Student: The target is a bacterial glyoxalase-like domain protein, possibly a single domain of it: MIRLDHIGFVTKDIESLAGVFKALGISDITEPIENPSQKVAASFANVGDKEDVYVEILEPTRDDSPISKFLEKQGGGLHHLCFEVDNIEKTSEDLVAKGFKMIVPPEDCGAYDKNLKRDCSGITKIAFFIAADRFLVELIEKGR

The binder is a nanobody, numbered sequentially, and it starts as: EVQLVESGGGLVQAGGSLRLSCVASGIDISGSTVAWYRQPPGNERDWVATITPEKTYAADSVKGRFTVSRDNAKNTLYLQMNSLEPEDTATYYCWDFDEDIWGQGTLVTVSS

Computed backbone of the complex, before any changes:
Amino acid sequence: MIRLDHIGFVTKDIESLAGVFKALGISDITEPIENPSQKVAASFANVGDKEDVYVEILEPTRDDSPISKFLEKQGGGLHHLCFEVDNIEKTSEDLVAKGFKMIVPPEDCGAYDKNLKRDCSGITKIAFFIAADRFLVELIEKGR
Amino acid sequence: EVQLVESGGGLVQAGGSLRLSCVASGIDISGSTVAWYRQPPGNERDWVATITPEKTYAADSVKGRFTVSRDNAKNTLYLQMNSLEPEDTATYYCWDFDEDIWGQGTLVTVSS
Repeated sequence: MIRLDHIGFVTKDIESLAGVFKALGISDITEPIENPSQKVAASFANVGDKEDVYVEILEPTRDDSPISKFLEKQGGGLHHLCFEVDNIEKTSEDLVAKGFKMIVPPEDCGAYDKNLKRDCSGITKIAFFIAADRFLVELIEKGR
Repeated sequence: EVQLVESGGGLVQAGGSLRLSCVASGIDISGSTVAWYRQPPGNERDWVATITPEKTYAADSVKGRFTVSRDNAKNTLYLQMNSLEPEDTATYYCWDFDEDIWGQGTLVTVSS
């Protein structure tokens, strides 16, 4: 199974961008939660209704955040697509075999579960790859 | 112009150690995401290790033996390789995510 889980959007100000979604009539927007290990704060706006597809609204919390260079160069904007997969380890191996450049291997990501208040005992994992034309791809395997 | 230059490869006996360097010019690697890859003779390029501004990662096959680090003052990425095995024989490359560039590679040969 593969599905679009969220679109990462980088901004200087979460509140301003969340306001755009509110003006469009989207009310399911999480409060900003900091992820100190990634040096970002994130809110999730549910744009998929019952399908739970989100825009992940990201703001750097420090100048040395991984997204600070993107913000400086681009001024903000669409940063990555995240796809939910059944087996992140296998999918990651397959992408590497097909020539995708792995940036971050599958690793535990509790921040996703915290932001979306998921009631799960398993650990959510993410990975990052870059494809042609700087298409940044995130994979997520959700904890159950 | 952005360049990455690897060095430190050579011939070493199994169980030995080597330290690879990747010197960057034209970019400041502090705050960058940079990785080591390796290409064994006749094989595909494999991921070895990544360093991001906040943490490091290593492939299971080298975890505990290889350590990636950076020296921001020298604009240099390092790969410390310990307990080398013949299977570690490869050309080692550094790669910068932001600029999407590779170095020329440095050959490591591990003899049994």

How does it sit?

Tutor: The structures and every effect on binding are computational predictions, not measurements. Binder W95 and F97 in CDR3 cover a hydrophobic patch around target I103 and I130, while D98, E99 and D100 pair with target K69, K73 and K101. In CDR2, K55 and Y57 meet target E107, and S32 in CDR1 hydrogen-bonds to target K69. Binder Y37 and T50 bond to the target backbone at M102 and I103, and framework W47 rests on target M102 and P105.

Student: Take G31S+S32D+P53A+E54D. G31 grazes target K69, S32 hydrogen-bonds to it, P53 brushes target D64, and E54 rests against target K39.

Tutor: The predicted effect is positive, so this becomes the reference. S31 lies against target D64, A53 makes only light contact, and D54 has no steady partner. Binder D32 and E99 form salt bridges with target K69, replacing D98, and the D28 backbone bonds to it too. D100 switches from target K101 to R134. Better pairing around K69 may help, though no change is isolated.

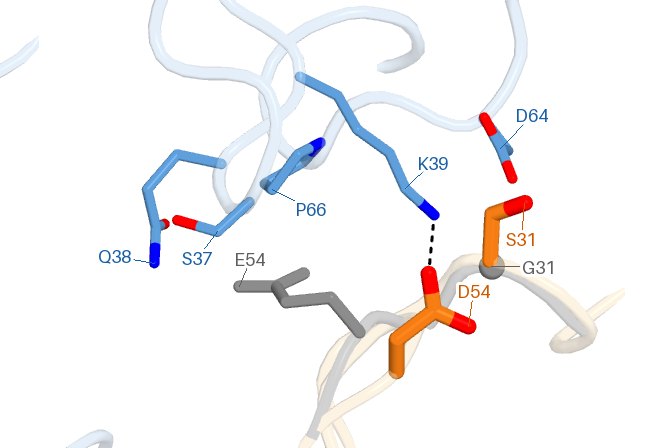
E54D and G31S near target K39 and D64, with old side chains gray, new ones orange and target residues blue. Only one of the repeated predictions is pictured each time, with dashes for its possible hydrogen bonds; the discussion ignores those that don't recur across predictions.

Student: What about K55E? In this reference, K55 only skims target E107.

Tutor: The calculation strongly disfavors it, and the binder has no reliable placement. Losing so faint a contact does not explain that.

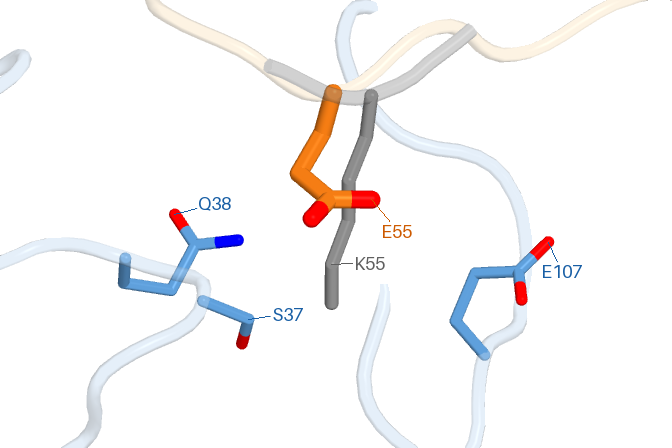
K55E with target S37, Q38 and E107.

Student: And S31H+K55Y+W95Y? S31 touches target D64, K55 skims target E107, and W95 covers target K101, I103 and I130.

Tutor: The predicted effect is strongly negative, with no dependable pose. Tyrosine might cover the hydrophobic patch less fully than tryptophan, but any of the changes could be responsible.

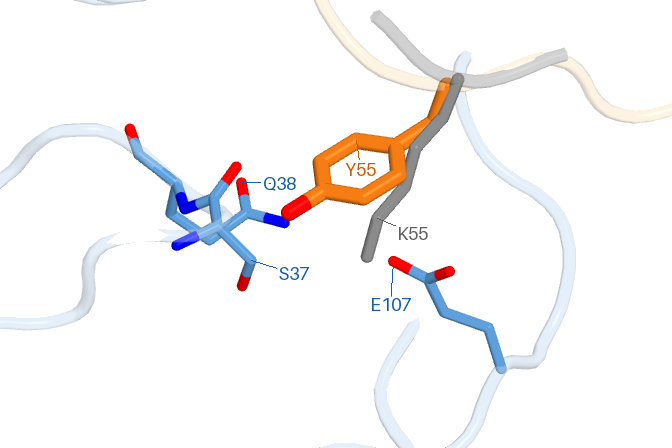
K55Y laid onto the earlier pose, near target S37, Q38 and E107.

Student: Consider S31H+Y57V+D100K. S31 touches target D64, Y57 lies along target V104 and P105 and hydrogen-bonds to E107, and D100 pairs with target R134.

Tutor: This is heavily disfavored by the calculation, and its position is uncertain. Valine lacks tyrosine's reach, and lysine would bring positive charge toward the target's arginine. Either could plausibly hurt.

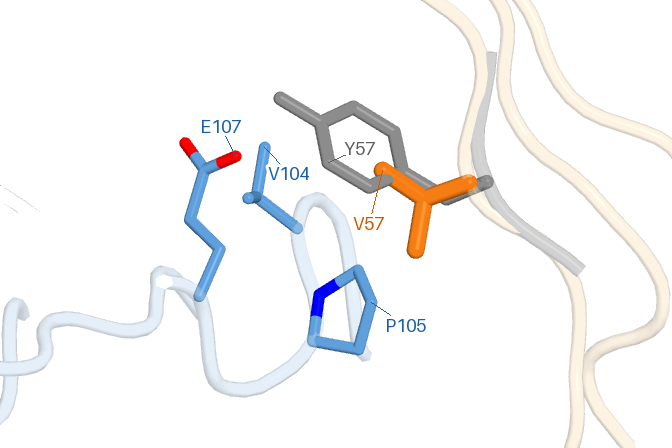
Y57V laid onto the earlier pose, with target V104, P105 and E107.

Student: How does D28S+T52I+F97Y fare? The D28 backbone bonds to target K69, and T52 has no steady contact. F97 sits among target I103, I130, R134 and L136, with a backbone bond to R134.

Tutor: The calculation favors it, making it the reference. S28 and Y97 keep those contacts. I52 now meets target P66, while binder A53 settles against target Q38 and P66. Nonpolar cover for the proline is a plausible gain, although the changes share the credit.

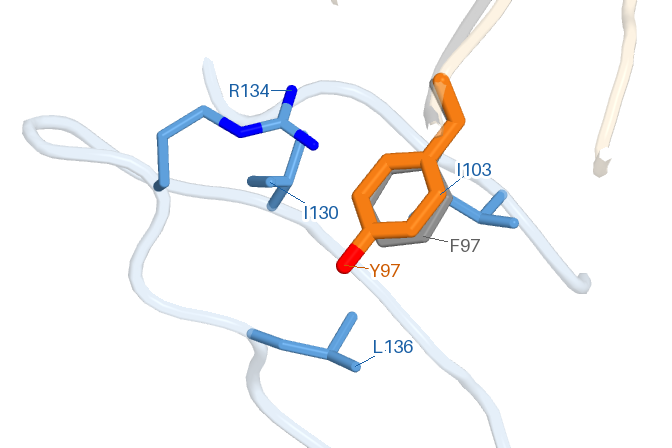
F97Y among target I103, I130, R134 and L136.

Student: Then I52L+K55G+Y97F? I52 rests on target P66, K55 now forms a salt bridge with target E107, and Y97 occupies the hydrophobic patch.

Tutor: Its predicted effect is very negative, and no convincing pose emerges. Phenylalanine already fitted at 97, so suspicion falls more on the differently branched leucine or on glycine, which may loosen CDR2.

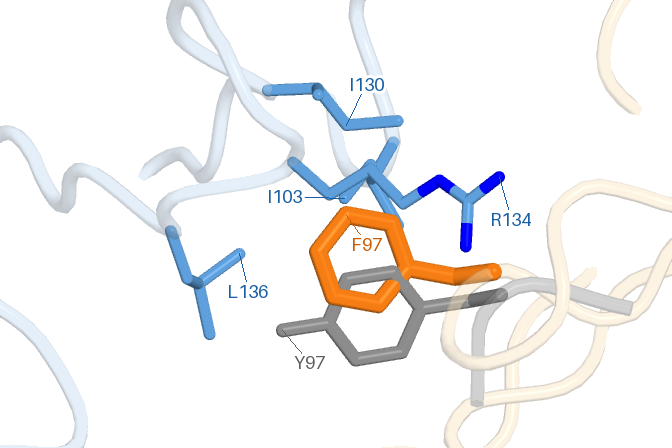
Y97F with target I103, I130, R134 and L136.

Student: What of I52T+K55L+W95H? The old residues touch target P66, E107 and the K101, I103 and I130 surface, respectively.

Tutor: The calculation disfavors this by a wide margin. T52 only grazes target P66, L55 target S37 and Q38, and H95 target I130. Binder Y57 loses its bond to target E107, and Y97 stops leaning on target R134. The smaller, more polar residues at 52 and 95 probably leave nonpolar surface poorly covered.

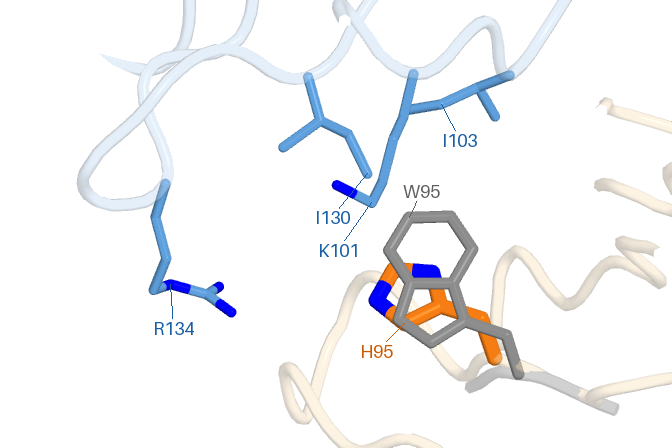
W95H with target K101, I103, I130 and R134.

Student: Suppose Y57R, replacing the ring that contacts target V104, P105 and E107.

Tutor: The predicted effect is negative. R57 still touches target V104 and P105 and forms a salt bridge with E107. Presumably an exposed charge pair does not make up for a flat ring against valine and proline.

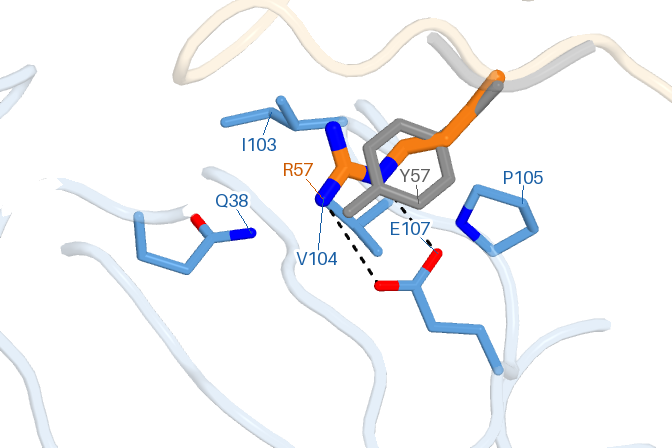
Y57R near target V104, P105 and E107.

Student: And S31Q, where the serine lies against target D64?

Tutor: It is disfavored by the calculation. Q31 keeps that contact and hydrogen-bonds to the backbone of target D63, but binder S28 loses its bond to target K69. The longer side chain may displace CDR1.

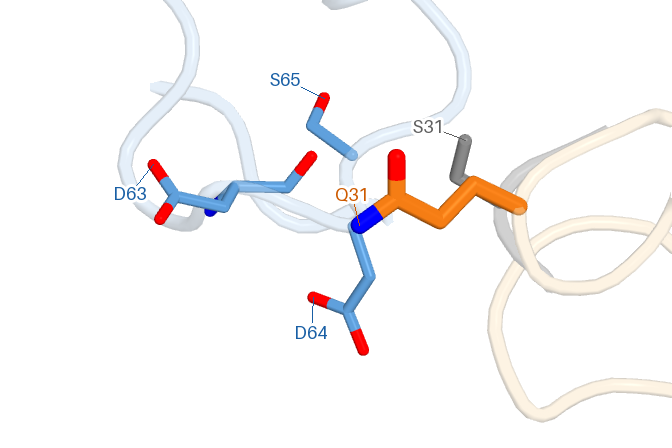
S31Q beside target D63, D64 and S65.

Student: What does S28K do? S28 bonds to target K69 through its backbone.

Tutor: The predicted effect is about neutral, so the reference keeps serine. K28 makes the same bond. Aspartate, serine and lysine all support it, suggesting that the side chain matters little.

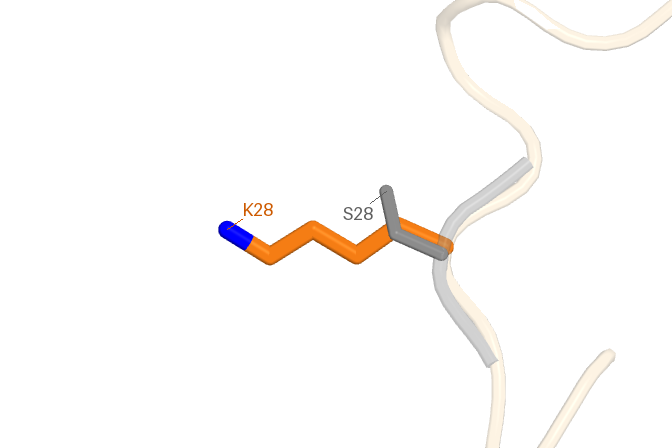
S28K, with no target residue close enough to draw.

Student: How about D32Y? D32 has a salt bridge with target K69.

Tutor: Here the predicted effect is negative. Y32 lies against the lysine but cannot pair with its charge, and binder S28 and E99 lose their bonds to it as well. The aspartate seems to hold that whole network together.

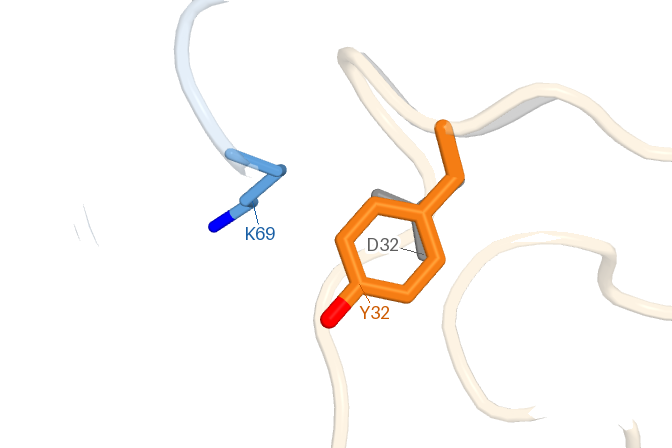
D32Y beside target K69.

Student: Take S28L+T33K+A53P+D100A. The S28 backbone bonds to target K69, and T33 brushes target P66 and I103. A53 touches target Q38 and P66, and D100 pairs with target R134.

Tutor: The calculation comes down firmly against it and cannot place the binder reliably. Alanine cannot keep the salt bridge, and K33 could put a long, charged side chain near nonpolar surface, but the causes cannot be separated.

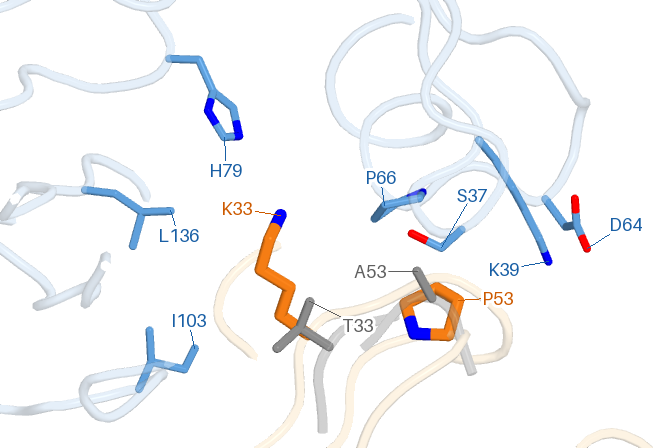
A53P and T33K, with target residues including K39, P66 and I103.

Student: What about A53Y alone, at that contact with target Q38 and P66?

Tutor: That is disfavored in the calculation. Y53 touches the same residues, so the contacts give no clear reason. Perhaps the turn has little room for a ring.

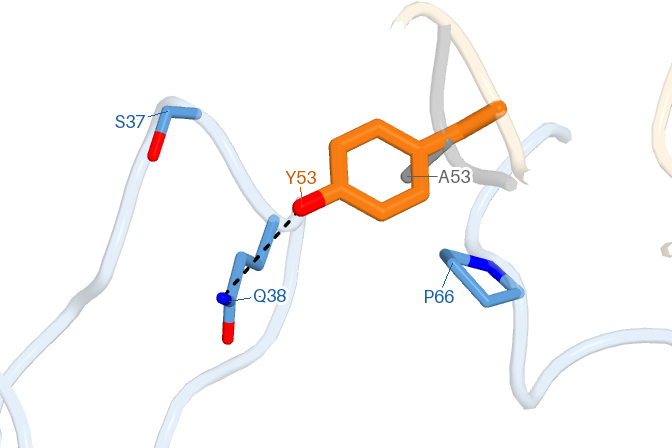
A53Y near target S37, Q38 and P66.

Student: Consider D32A+I52N+Y57M. D32 pairs with target K69, I52 rests on target P66, and Y57 spans target V104, P105 and E107.

Tutor: The predicted effect is large and negative. A32 has no steady partner, N52 makes only glancing contacts, and M57 retains just target P105. Binder D98 picks up target K69, but S28, S31 and T50 lose their contacts with target K69, D64 and the I103 backbone, respectively. Weakening several anchors together probably loosens the whole fit.

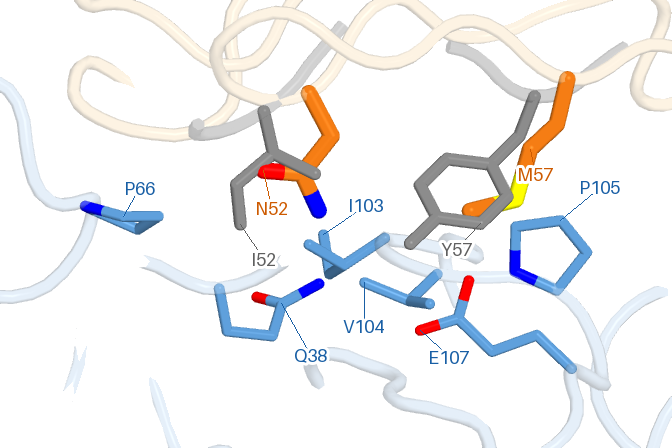
Y57M and I52N near target P66, V104, P105 and E107.

Student: And K55E on the present reference, where K55 forms a salt bridge with target E107?

Tutor: This is favored by the calculation and becomes the reference. E55 hydrogen-bonds to target S37, and binder D54 gains a backbone-to-backbone bond with the same serine. Binder K63 takes over the salt bridge to target E107, while Y57 loses its hydrogen bond there. The same change was strongly disfavored before D28S+T52I+F97Y, so context matters. Perhaps I52 seats CDR2 where glutamate can reach the serine.

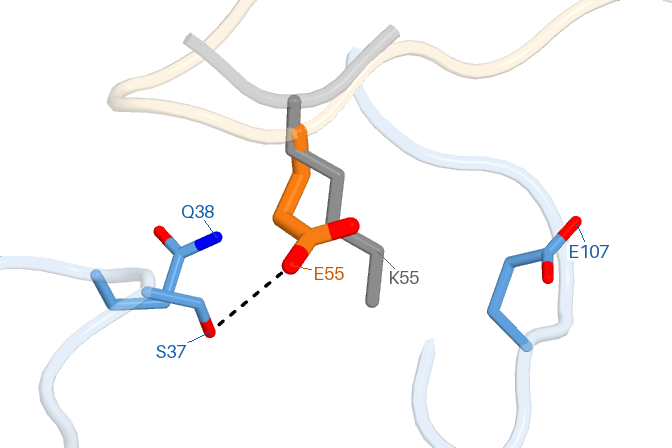
K55E with target S37, Q38 and E107.

Student: What of S31D+T50Y+D54N+Y97D? S31 touches target D64, and T50 bonds to the backbone of target I103. D54 engages target S37 and pairs with K39, and Y97 contacts target I103, I130 and R134.

Tutor: A strongly negative effect is predicted, with no trustworthy pose. D97 would put charge on the hydrophobic patch, D31 would face another acid, Y50 may crowd the target strand, and N54 cannot form a salt bridge. Any could contribute.

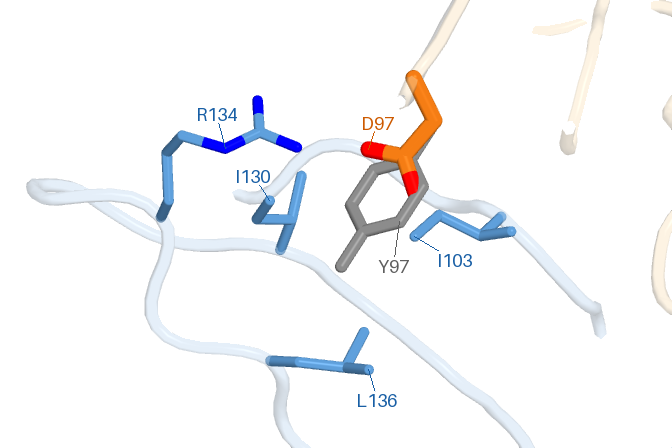
Y97D laid onto the earlier pose, among target I103, I130, R134 and L136.

Student: How about V34L? V34 has no steady contact with the target.

Tutor: The predicted effect is positive, and the variant becomes the reference. L34 has no steady target contact either, so the interface does not explain it. This position usually points into a nanobody's core, where leucine might support the loops better.

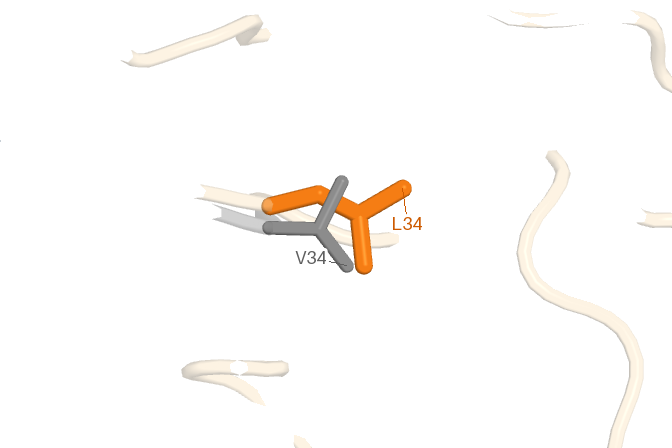
V34L, with no target residue near enough to draw.

Student: And I52Y, where the isoleucine rests on target P66?

Tutor: The calculation disfavors it. Y52 keeps target P66 and adds Q38 and V104. However, binder D54 and E55 lose their hydrogen bonds to target S37, A53 leaves target K39, and D54 approaches the like charge of target D64. The ring probably pushes CDR2 out of place.

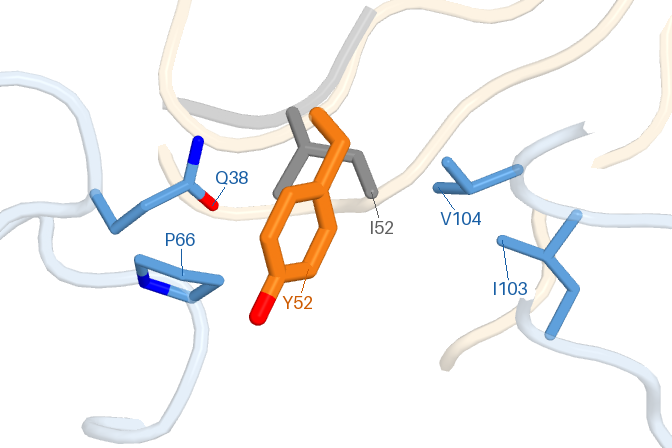
I52Y among target Q38, P66, I103 and V104.

Student: Which design comes out best overall?

Tutor: The one carrying D28S+G31S+S32D+V34L+T52I+P53A+E54D+K55E+F97Y. The calculation strongly favors it over the start and models its interface with confidence. Its sequence is: EVQLVESGGGLVQAGGSLRLSCVASGISISSDTLAWYRQPPGNERDWVATIIADETYAADSVKGRFTVSRDNAKNTLYLQMNSLEPEDTATYYCWDYDEDIWGQGTLVTVSS

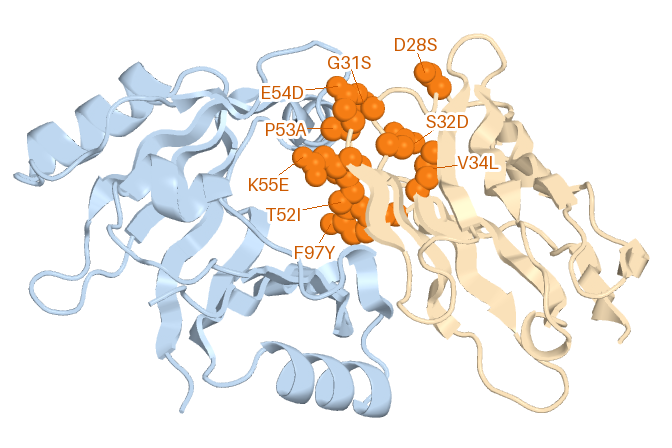
The final complex, with the target pale blue, the binder pale orange and side chains that differ from the start as orange spheres.

Student: So what does this target want from a binder?

Tutor: The predictions favor aromatic cover for its strand and the adjoining loop. Binder W95 and Y97 lie over target I103 and I130, and W47 and Y57 over target P105. Binder Y37 and T50 hydrogen-bond to the target backbone. Of these positions, only 57 is changed on its own, and there tyrosine is preferred to arginine.

Around that center, they favor acids facing the target's basic residues: binder D32 and E99 at target K69, E99 also at K73, D100 at R134, and D54 at K39. Compact S31, I52 and A53 suit the target loop around D64 and P66. Glutamate at binder 55 is favored for its bond to target S37, but only in the later background. Leucine at 34 helps, apparently indirectly, and 28 tolerates varied side chains.

The predictions argue against extra bulk at binder 31, 52 or 53, against replacing the acid at 32, and, less certainly, against small polar residues on the hydrophobic patch. A new contact is a poor trade when it disturbs the bonds around target K69 or S37.